# An Antibody Fv Against a Barstar-Domain Protein

Target, a barstar (barnase inhibitor) domain-containing protein from Flavobacteriales: MYKTQIDCSEINSKLDFMRAMDKAFVFPPYFGENWGALSECMRDMYWINDSEIVLEIKESNLLIGKLKFEIIAFFEDLRSYLNRSDNQSETSKHFDFVLID

Starting design, an antibody Fv with VH and VL chains: VH: EVQLVESGGGLVQPGRSLRLSCAASGFTFRGHIMHWVRQAPGKGLEWVSGIFKFGSYSGYADSVKGRFTISRDNAKNSLYLQMNSLRAEDTALYYCAKEIGIPGIPIGAMDVWGQGTMVTVSS VL: DIQMTQSPSSVSASVGDRVTITCRATQGIRNYLAWYQQKPGKAPKLLIYAASTLQSGVPSRFSGSGSGTDFTLTISSLQPEDFATYYCQQLYSLPFTFGGGTKVEIK

The two are predicted to dock like this:
């Protein structure tokens, strides 16, 4: 199991969020700190050997406004994509995220 | 029998457009980063563009930004390069290339290349 | 952008010679470097990836070394079929730039 976390007390912008994710998942050097690059990295996670991935999102109540909506929508879409019923090989990733306040 | 077959090259006037295609077979196309690389006659290799597995992230050489658009159709195992506002300096043999895709290595290299399609931009 | 500088631009050598080609990056690229061989009229062929890992089917006389900014391709004993142009490429960050090439000519 790959278990990691981000702390929303340190996230005030999209760029802060991208950097927090880069630190939590240790993205490849080509990571461009944008939604498209994040989607490519998170839908694949080929550099992570673990098949089960859990992200803890601490202090989630500190996220506000449009940024909160975008982040939560991203993780909900990602979870639905990765955990779909036709993605059941040994190399498939299973993803969940947990809000911890 | 991994194969990449480029098409769509030809002779065009400056300012016109062309669309290159690359048909892939013999491997899981959606699992690989794909690239376009060009080589002007008698010159070296120039990386033109690359597109990541899901098509949501791509990059371009400075010389083609804003004029060229890379895209992929994973259902059709096909890679594309839309080339607009063509210039004489875009004259080259255009190669399609596949990233090697080794687990645990973020980006390896381009292990399979097509034979190229020639684009000539001349008045 | 990361620029890649190859040297020499050309070399003339005899069969059996050791040939060394260098590639330098304008900033650190760890080991995200590939070497390619291209013969006239042919598509490039991958020789080495990750700076030092030999691609399957490539003769063991080819080797790569280096990390960070300075990289070397070595042909330990030049063969007639090694007449070609050699390119390095960084795959560390977009755009994934090539070096200018090194033409190896056999006397």

Structures and outcomes alike are computed here by a structure prediction model; no assay has measured any of them. Residues are numbered sequentially along each chain.

## The site and the starting contacts

The target surface has two parts. Helical residues, among them G36, A37, E40, R43 and D44, form one side. Loop residues form the other, in two stretches: V26 to N34, which includes P28, P29 and Y30, and Y46 to N49.

In the starting design, CDR-H2 of VH lies over the helical side. F52 packs against target Y30 and E40, F54 packs against E40 and R43, and K53 forms a salt bridge with D44. The side chain of S56 hydrogen-bonds to the backbone of G36. In CDR-H3, P106 meets target Y46 and I107 meets Y30. VL contributes R30, Y32 and Y92, all against target P29.

## CDR-H2 and its neighbours

The first design combines two VH mutations, F52L in CDR-H2 and I107P in CDR-H3. Binding of the target by this binder after F52L and I107P is predicted to deteriorate greatly. Both original residues pack on target Y30, and F52 also covers E40; in the variant, neither replacement is placed with confidence. Leucine lacks the aromatic ring of phenylalanine, which may matter beside Y30, but the pair cannot be separated here. The starting design remains the working design.

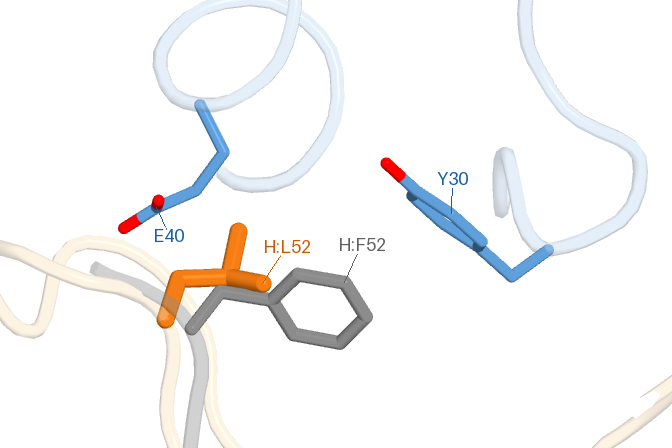
VH F52L laid onto the earlier design's pose, with the old side chain in gray, the new one in orange and target residues Y30 and E40 in blue. In every panel, a dashed line is a polar contact in that particular model; the description keeps to bonds found in a majority of the models.

The next design pairs VH F54S with VL Y92I. On the matter of F54S and Y92I, predicted binding suffers severely. F54 packs on target E40 and R43 and hydrogen-bonds to E40 through its backbone, while VL Y92 packs on P29. The model settles on no reliable position for either new residue. Serine offers far less surface than phenylalanine, a plausible part of the loss, though the share of each mutation is unknown. The working design is unchanged.

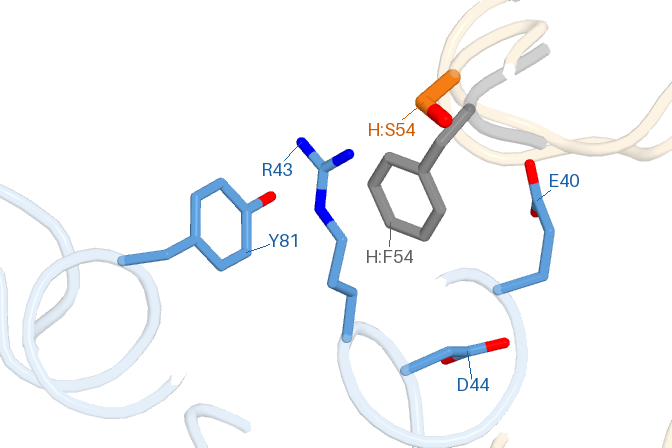
VH F54S laid onto the earlier design's pose, with target residues E40, R43, D44 and Y81.

## CDR-H3 over the target loops

This design carries VH P106K. One would expect the P106K variant, compared with the working design, to bind the target more tightly. P106 packs on target Y46 and hydrogen-bonds to it through its backbone. K106 keeps that backbone bond, adds a side-chain hydrogen bond to the backbone of V26, and packs on P28 and W47. G104 also gains a backbone bond with Y46, while Y57 and I107 lose packing on E40 and Y30 respectively. The likely advantage of lysine is a long side chain with a polar end. P106K is carried forward.

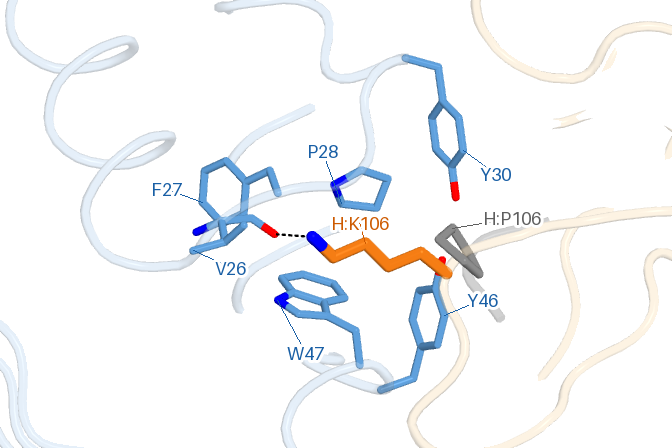
VH P106K, with target residues V26, F27, P28, Y30, Y46 and W47.

## The CDR-H2 tip and the VL edge

The mutation here is VH F54P. Binding of the target by this binder after F54P is predicted to deteriorate greatly. The phenylalanine's packing on target E40 and R43, and its backbone bond to E40, give way to a residue the model cannot place dependably. Proline supplies no aromatic surface, and its backbone cannot donate a hydrogen bond; either could contribute. The P106K design stays in place.

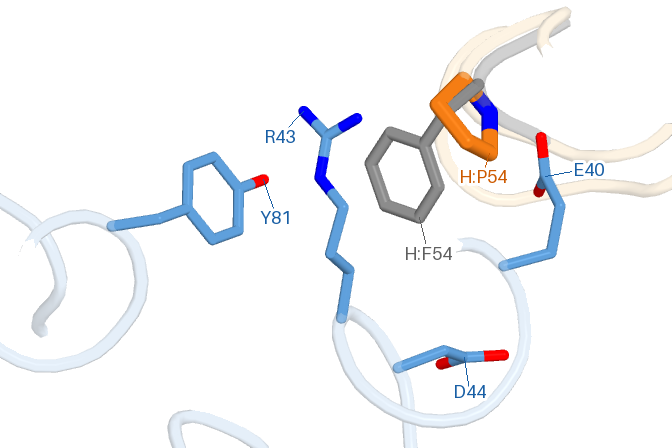
VH F54P laid onto the earlier design's pose, with target residues E40, R43, D44 and Y81.

The next mutation is VL Y92V, in CDR-L3. On the matter of Y92V, predicted binding suffers, though less drastically. Tyrosine and valine show the same listed contacts: packing on target P29 and a backbone-to-backbone hydrogen bond with Y30. The contacts therefore do not explain the loss directly; valine's smaller, non-aromatic side chain may simply cover P29 less well. Y92 is retained.

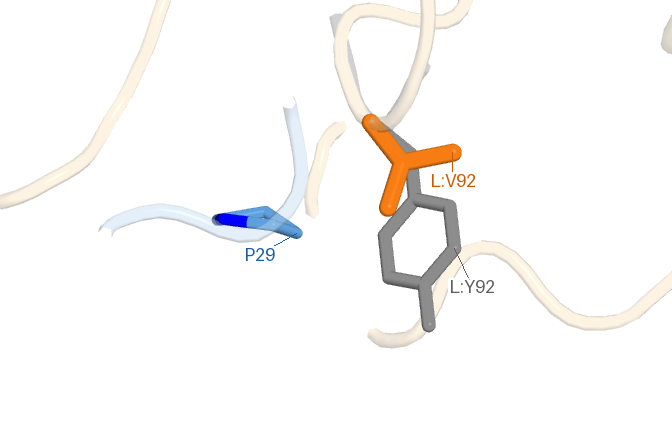
VL Y92V, with target residue P29.

The next mutation is VH F54H. One would expect the F54H variant, compared with the working design, to bind the target more weakly, again by a moderate margin. Histidine preserves the packing on target E40 and R43 and the backbone bond to E40. It is aromatic like phenylalanine but smaller and more polar, which may account for a loss milder than that predicted for proline. F54 is retained.

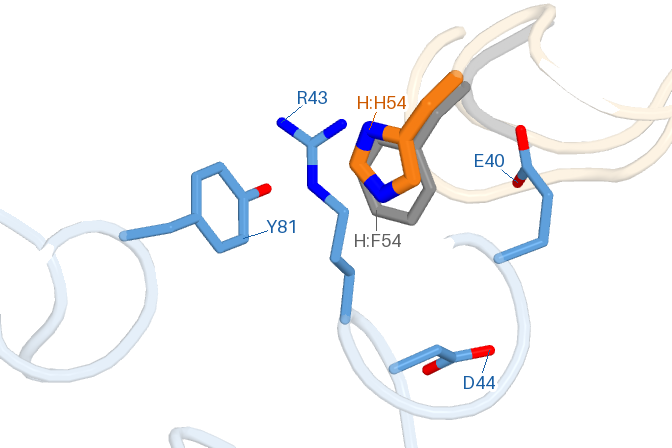
VH F54H, with target residues E40, R43, D44 and Y81.

VH F52L now appears alone. Binding of the target by this binder after F52L is predicted to deteriorate greatly. The packing of F52 on target Y30 and E40 is replaced by a leucine without a trustworthy position. This single mutation is thus enough for a large predicted loss, consistent with a need for aromatic surface, while the effect of I107P remains unresolved. F52 is retained.

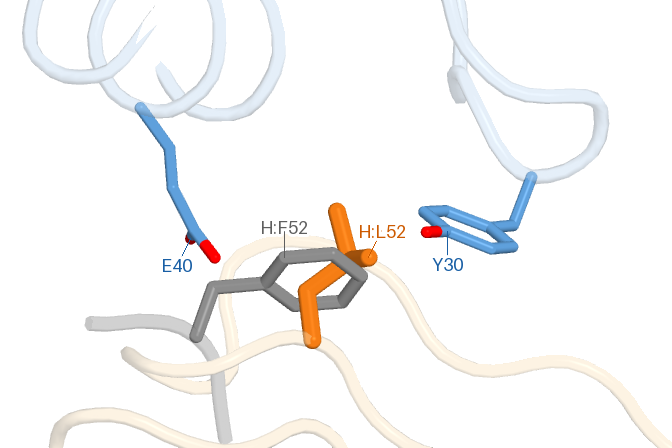
VH F52L, with target residues Y30 and E40.

The next mutation is VH F54R. On the matter of F54R, predicted binding suffers severely. The phenylalanine's contacts with target E40 and R43 are replaced by an arginine whose placement is uncertain. Arginine has ample length, so size alone is a poor explanation; the loss of a nonpolar ring, and a positive charge brought near R43, are more plausible. The working design still differs from the start only by P106K.

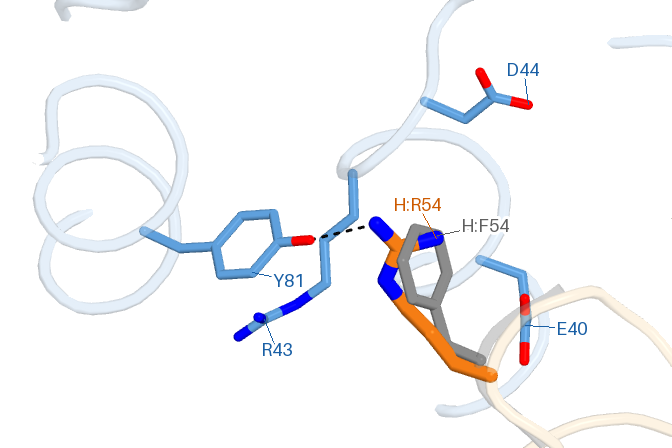
VH F54R, with target residues E40, R43, D44 and Y81.

## CDR-H3 between V26 and N49

The mutation here is VH K106W. One would expect the K106W variant, compared with the working design, to bind the target much more weakly. K106 bonds to the backbone of target V26, packs on P28 and W47, and hydrogen-bonds to Y46 through its own backbone. Tryptophan finds no dependable pose in its place, perhaps because it is bulky and lacks lysine's flexible, charged chain. K106 is retained.

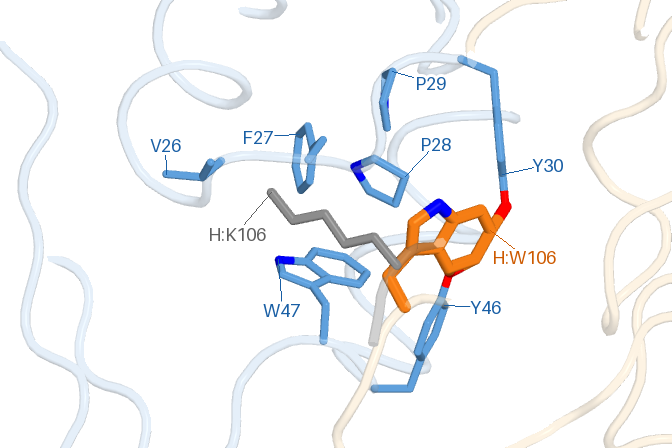
VH K106W, with target residues V26, F27, P28, P29, Y30, Y46 and W47.

The next mutation is VH G104L. Binding of the target by this binder after G104L is predicted to improve. G104 touches the target only through a backbone-to-backbone hydrogen bond with Y46. L104 keeps this bond and packs on W47 and N49, while S56 loses its packing on E40. The gain probably reflects nonpolar surface where glycine has no side chain. G104L joins P106K in the working design.

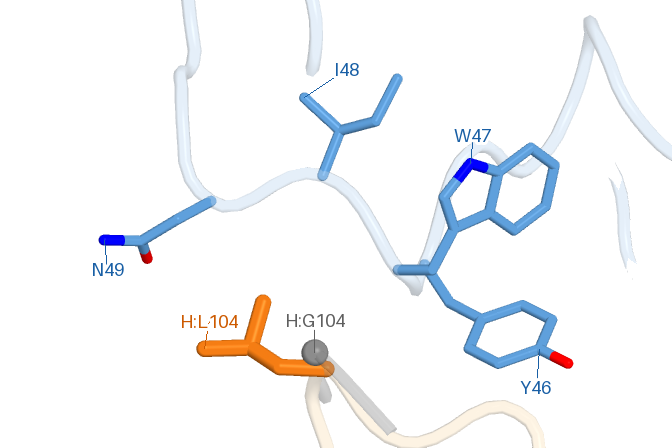
VH G104L, with target residues Y46, W47, I48 and N49.

The next mutation is VH K106S. On the matter of K106S, predicted binding suffers severely. The lysine's hydrogen bond to the V26 backbone and its packing on target P28 and W47 are replaced by a serine with no well-defined position. Serine is polar but short, so polarity without reach appears insufficient. K106 is retained.

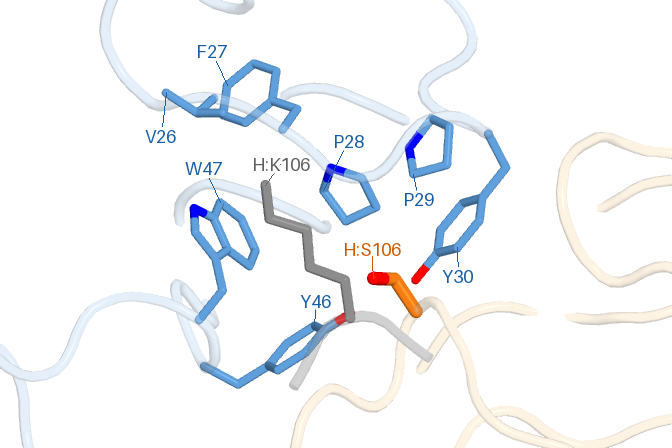
VH K106S laid onto the earlier design's pose, with target residues V26, F27, P28, P29, Y30, Y46 and W47.

## The CDR-H2 turn above the helix

The mutation here is VH S56T. One would expect the S56T variant, compared with the working design, to bind the target about as tightly. Both residues hydrogen-bond to the backbone of target G36, pack on G36, and bond to E40 through backbone and side chain. Threonine retains serine's hydroxyl group, which fits the unchanged contacts. With no predicted advantage, S56T is not carried forward.

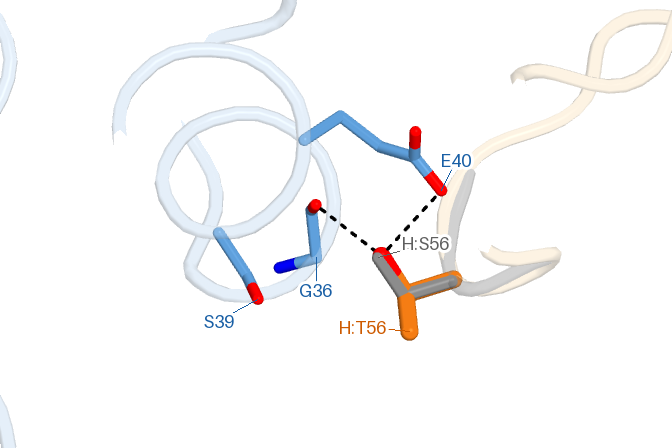
VH S56T, with target residues G36, S39 and E40.

The next mutation is VH G55F. Binding of the target by this binder after G55F is predicted to deteriorate greatly. G55 contributes a backbone hydrogen bond to target E40; F55 has no pose the model supports. A large side chain probably does not fit where glycine has none. G55 is retained.

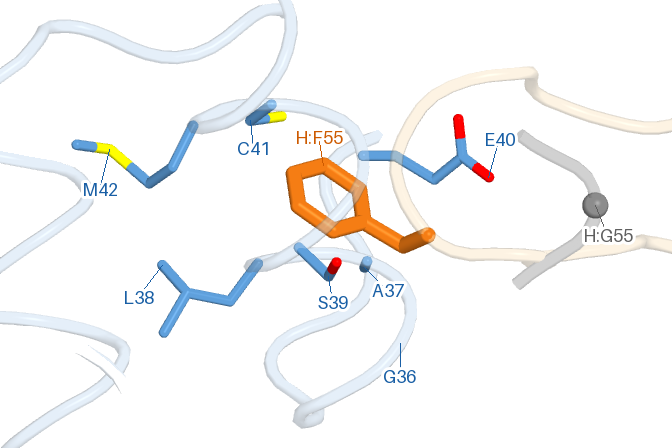
VH G55F laid onto the earlier design's pose, with target residues G36, A37, L38, S39, E40, C41 and M42.

## The CDR-H3 crest

This design combines VH I105H with VL L91F. On the matter of I105H and L91F, predicted binding suffers severely. I105 only grazes target Y46, and H105 makes no lasting contact; position 91 of VL stays at the margin of Y30 throughout. L104 loses its backbone bond with Y46. These small changes do not clearly explain so large a drop, nor do they assign it to either mutation. The working design is unchanged.

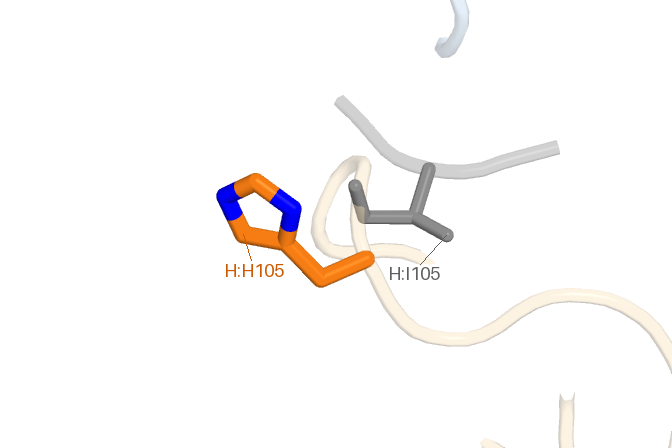
VH I105H, with the old binder laid onto the new pose and no target residue close enough to be drawn.

The next design combines VH I105S with G108L. One would expect the I105S and G108L variant, compared with the working design, to bind the target much more tightly. S105 lightly touches target Y46 and W47, where I105 grazes only Y46. G108 has no stable contact, whereas L108 packs on Y30. K106 gains a backbone bond to Y30, and L104 again loses its bond with Y46, so that loss alone need not be harmful. Added nonpolar surface at position 108 is a plausible contributor, but the pair is not separated. Both mutations are carried forward.

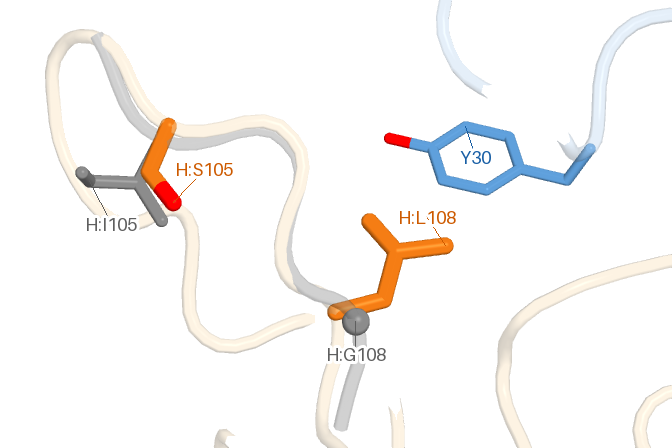
VH I105S and G108L, with target residue Y30.

## Both chains around Y30 and the CDR-H3 anchor

This design combines VH F52G with VL R30F. Binding of the target by this binder after F52G and R30F is predicted to deteriorate greatly. F52 packs on target Y30 and E40, and VL R30 packs on P29; neither replacement is confidently positioned. Glycine removes the whole aromatic side chain, a likely cause given F52L, but the contribution of R30F remains unknown. The working design is unchanged.

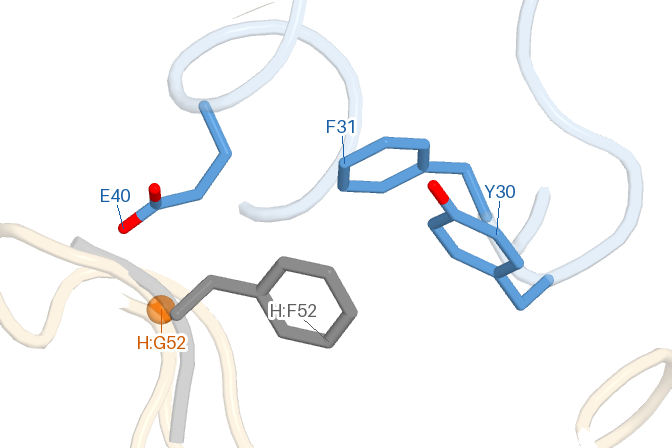
VH F52G laid onto the earlier design's pose, with target residues Y30, F31 and E40.

The next design combines VH L104G with K106P. On the matter of L104G and K106P, predicted binding suffers severely. L104 packs on target N49, but G104 only skims Y46 and W47. P106 keeps the backbone bond to Y30 and packs on P28 and Y46, yet loses the side-chain bond to V26 and the packing on F27 and W47. The loss of nonpolar surface and of lysine's polar reach may both count, in unknown proportion. Neither mutation is carried forward.

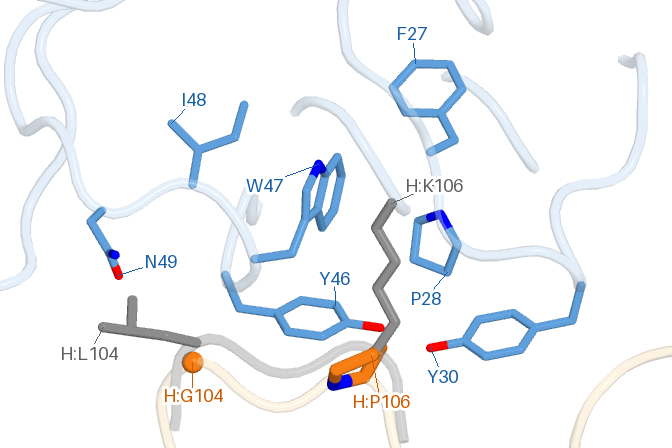
VH K106P and L104G, with target residues F27, P28, Y30, Y46, W47, I48 and N49.

The best design overall therefore carries G104L, I105S, P106K and G108L in VH, with VL unchanged, and is predicted to bind far better than the start: VH: EVQLVESGGGLVQPGRSLRLSCAASGFTFRGHIMHWVRQAPGKGLEWVSGIFKFGSYSGYADSVKGRFTISRDNAKNSLYLQMNSLRAEDTALYYCAKEIGIPLSKILAMDVWGQGTMVTVSS VL: DIQMTQSPSSVSASVGDRVTITCRATQGIRNYLAWYQQKPGKAPKLLIYAASTLQSGVPSRFSGSGSGTDFTLTISSLQPEDFATYYCQQLYSLPFTFGGGTKVEIK

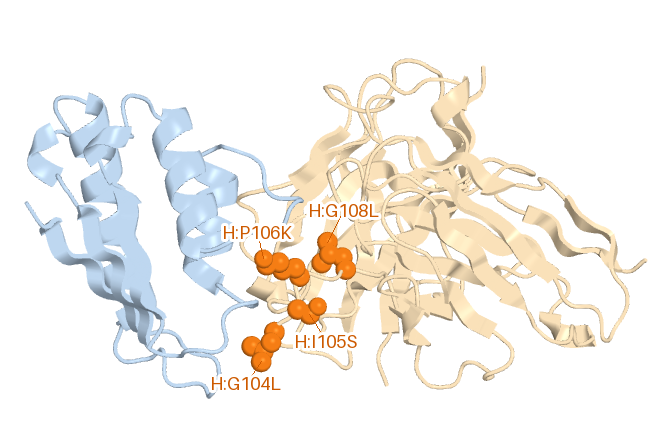
The whole final complex, with the target in pale blue, the binder in pale orange and the side chains that differ from the start as orange spheres.

## What this target wants from a binder

The predictions favor an aromatic, nonpolar pair in CDR-H2. Phenylalanine at VH 52 covers target Y30 and E40, and leucine alone is a poor substitute. At VH 54, phenylalanine is preferred beside E40 and R43; histidine costs less than proline or arginine. Between them, K53 meets D44 with opposite charge, although no alternative is tested. Position 55 favors glycine over a bulky phenylalanine, and position 56 accepts either small hydroxyl residue, serine or threonine.

In CDR-H3, the predictions favor lysine at position 106, where a long, polar-ended side chain reaches the backbone of V26. Proline serves in the starting design but ranks below lysine, while tryptophan and serine are best avoided. Leucine at 104 adds useful nonpolar surface near W47 and N49. Leucine at 108 packs on Y30 and looks promising, but its benefit is not separated from that of serine at 105.

On VL, tyrosine at 92 is favored over valine against P29. The preference for arginine at 30 remains open, since its only replacement accompanies a change at VH 52.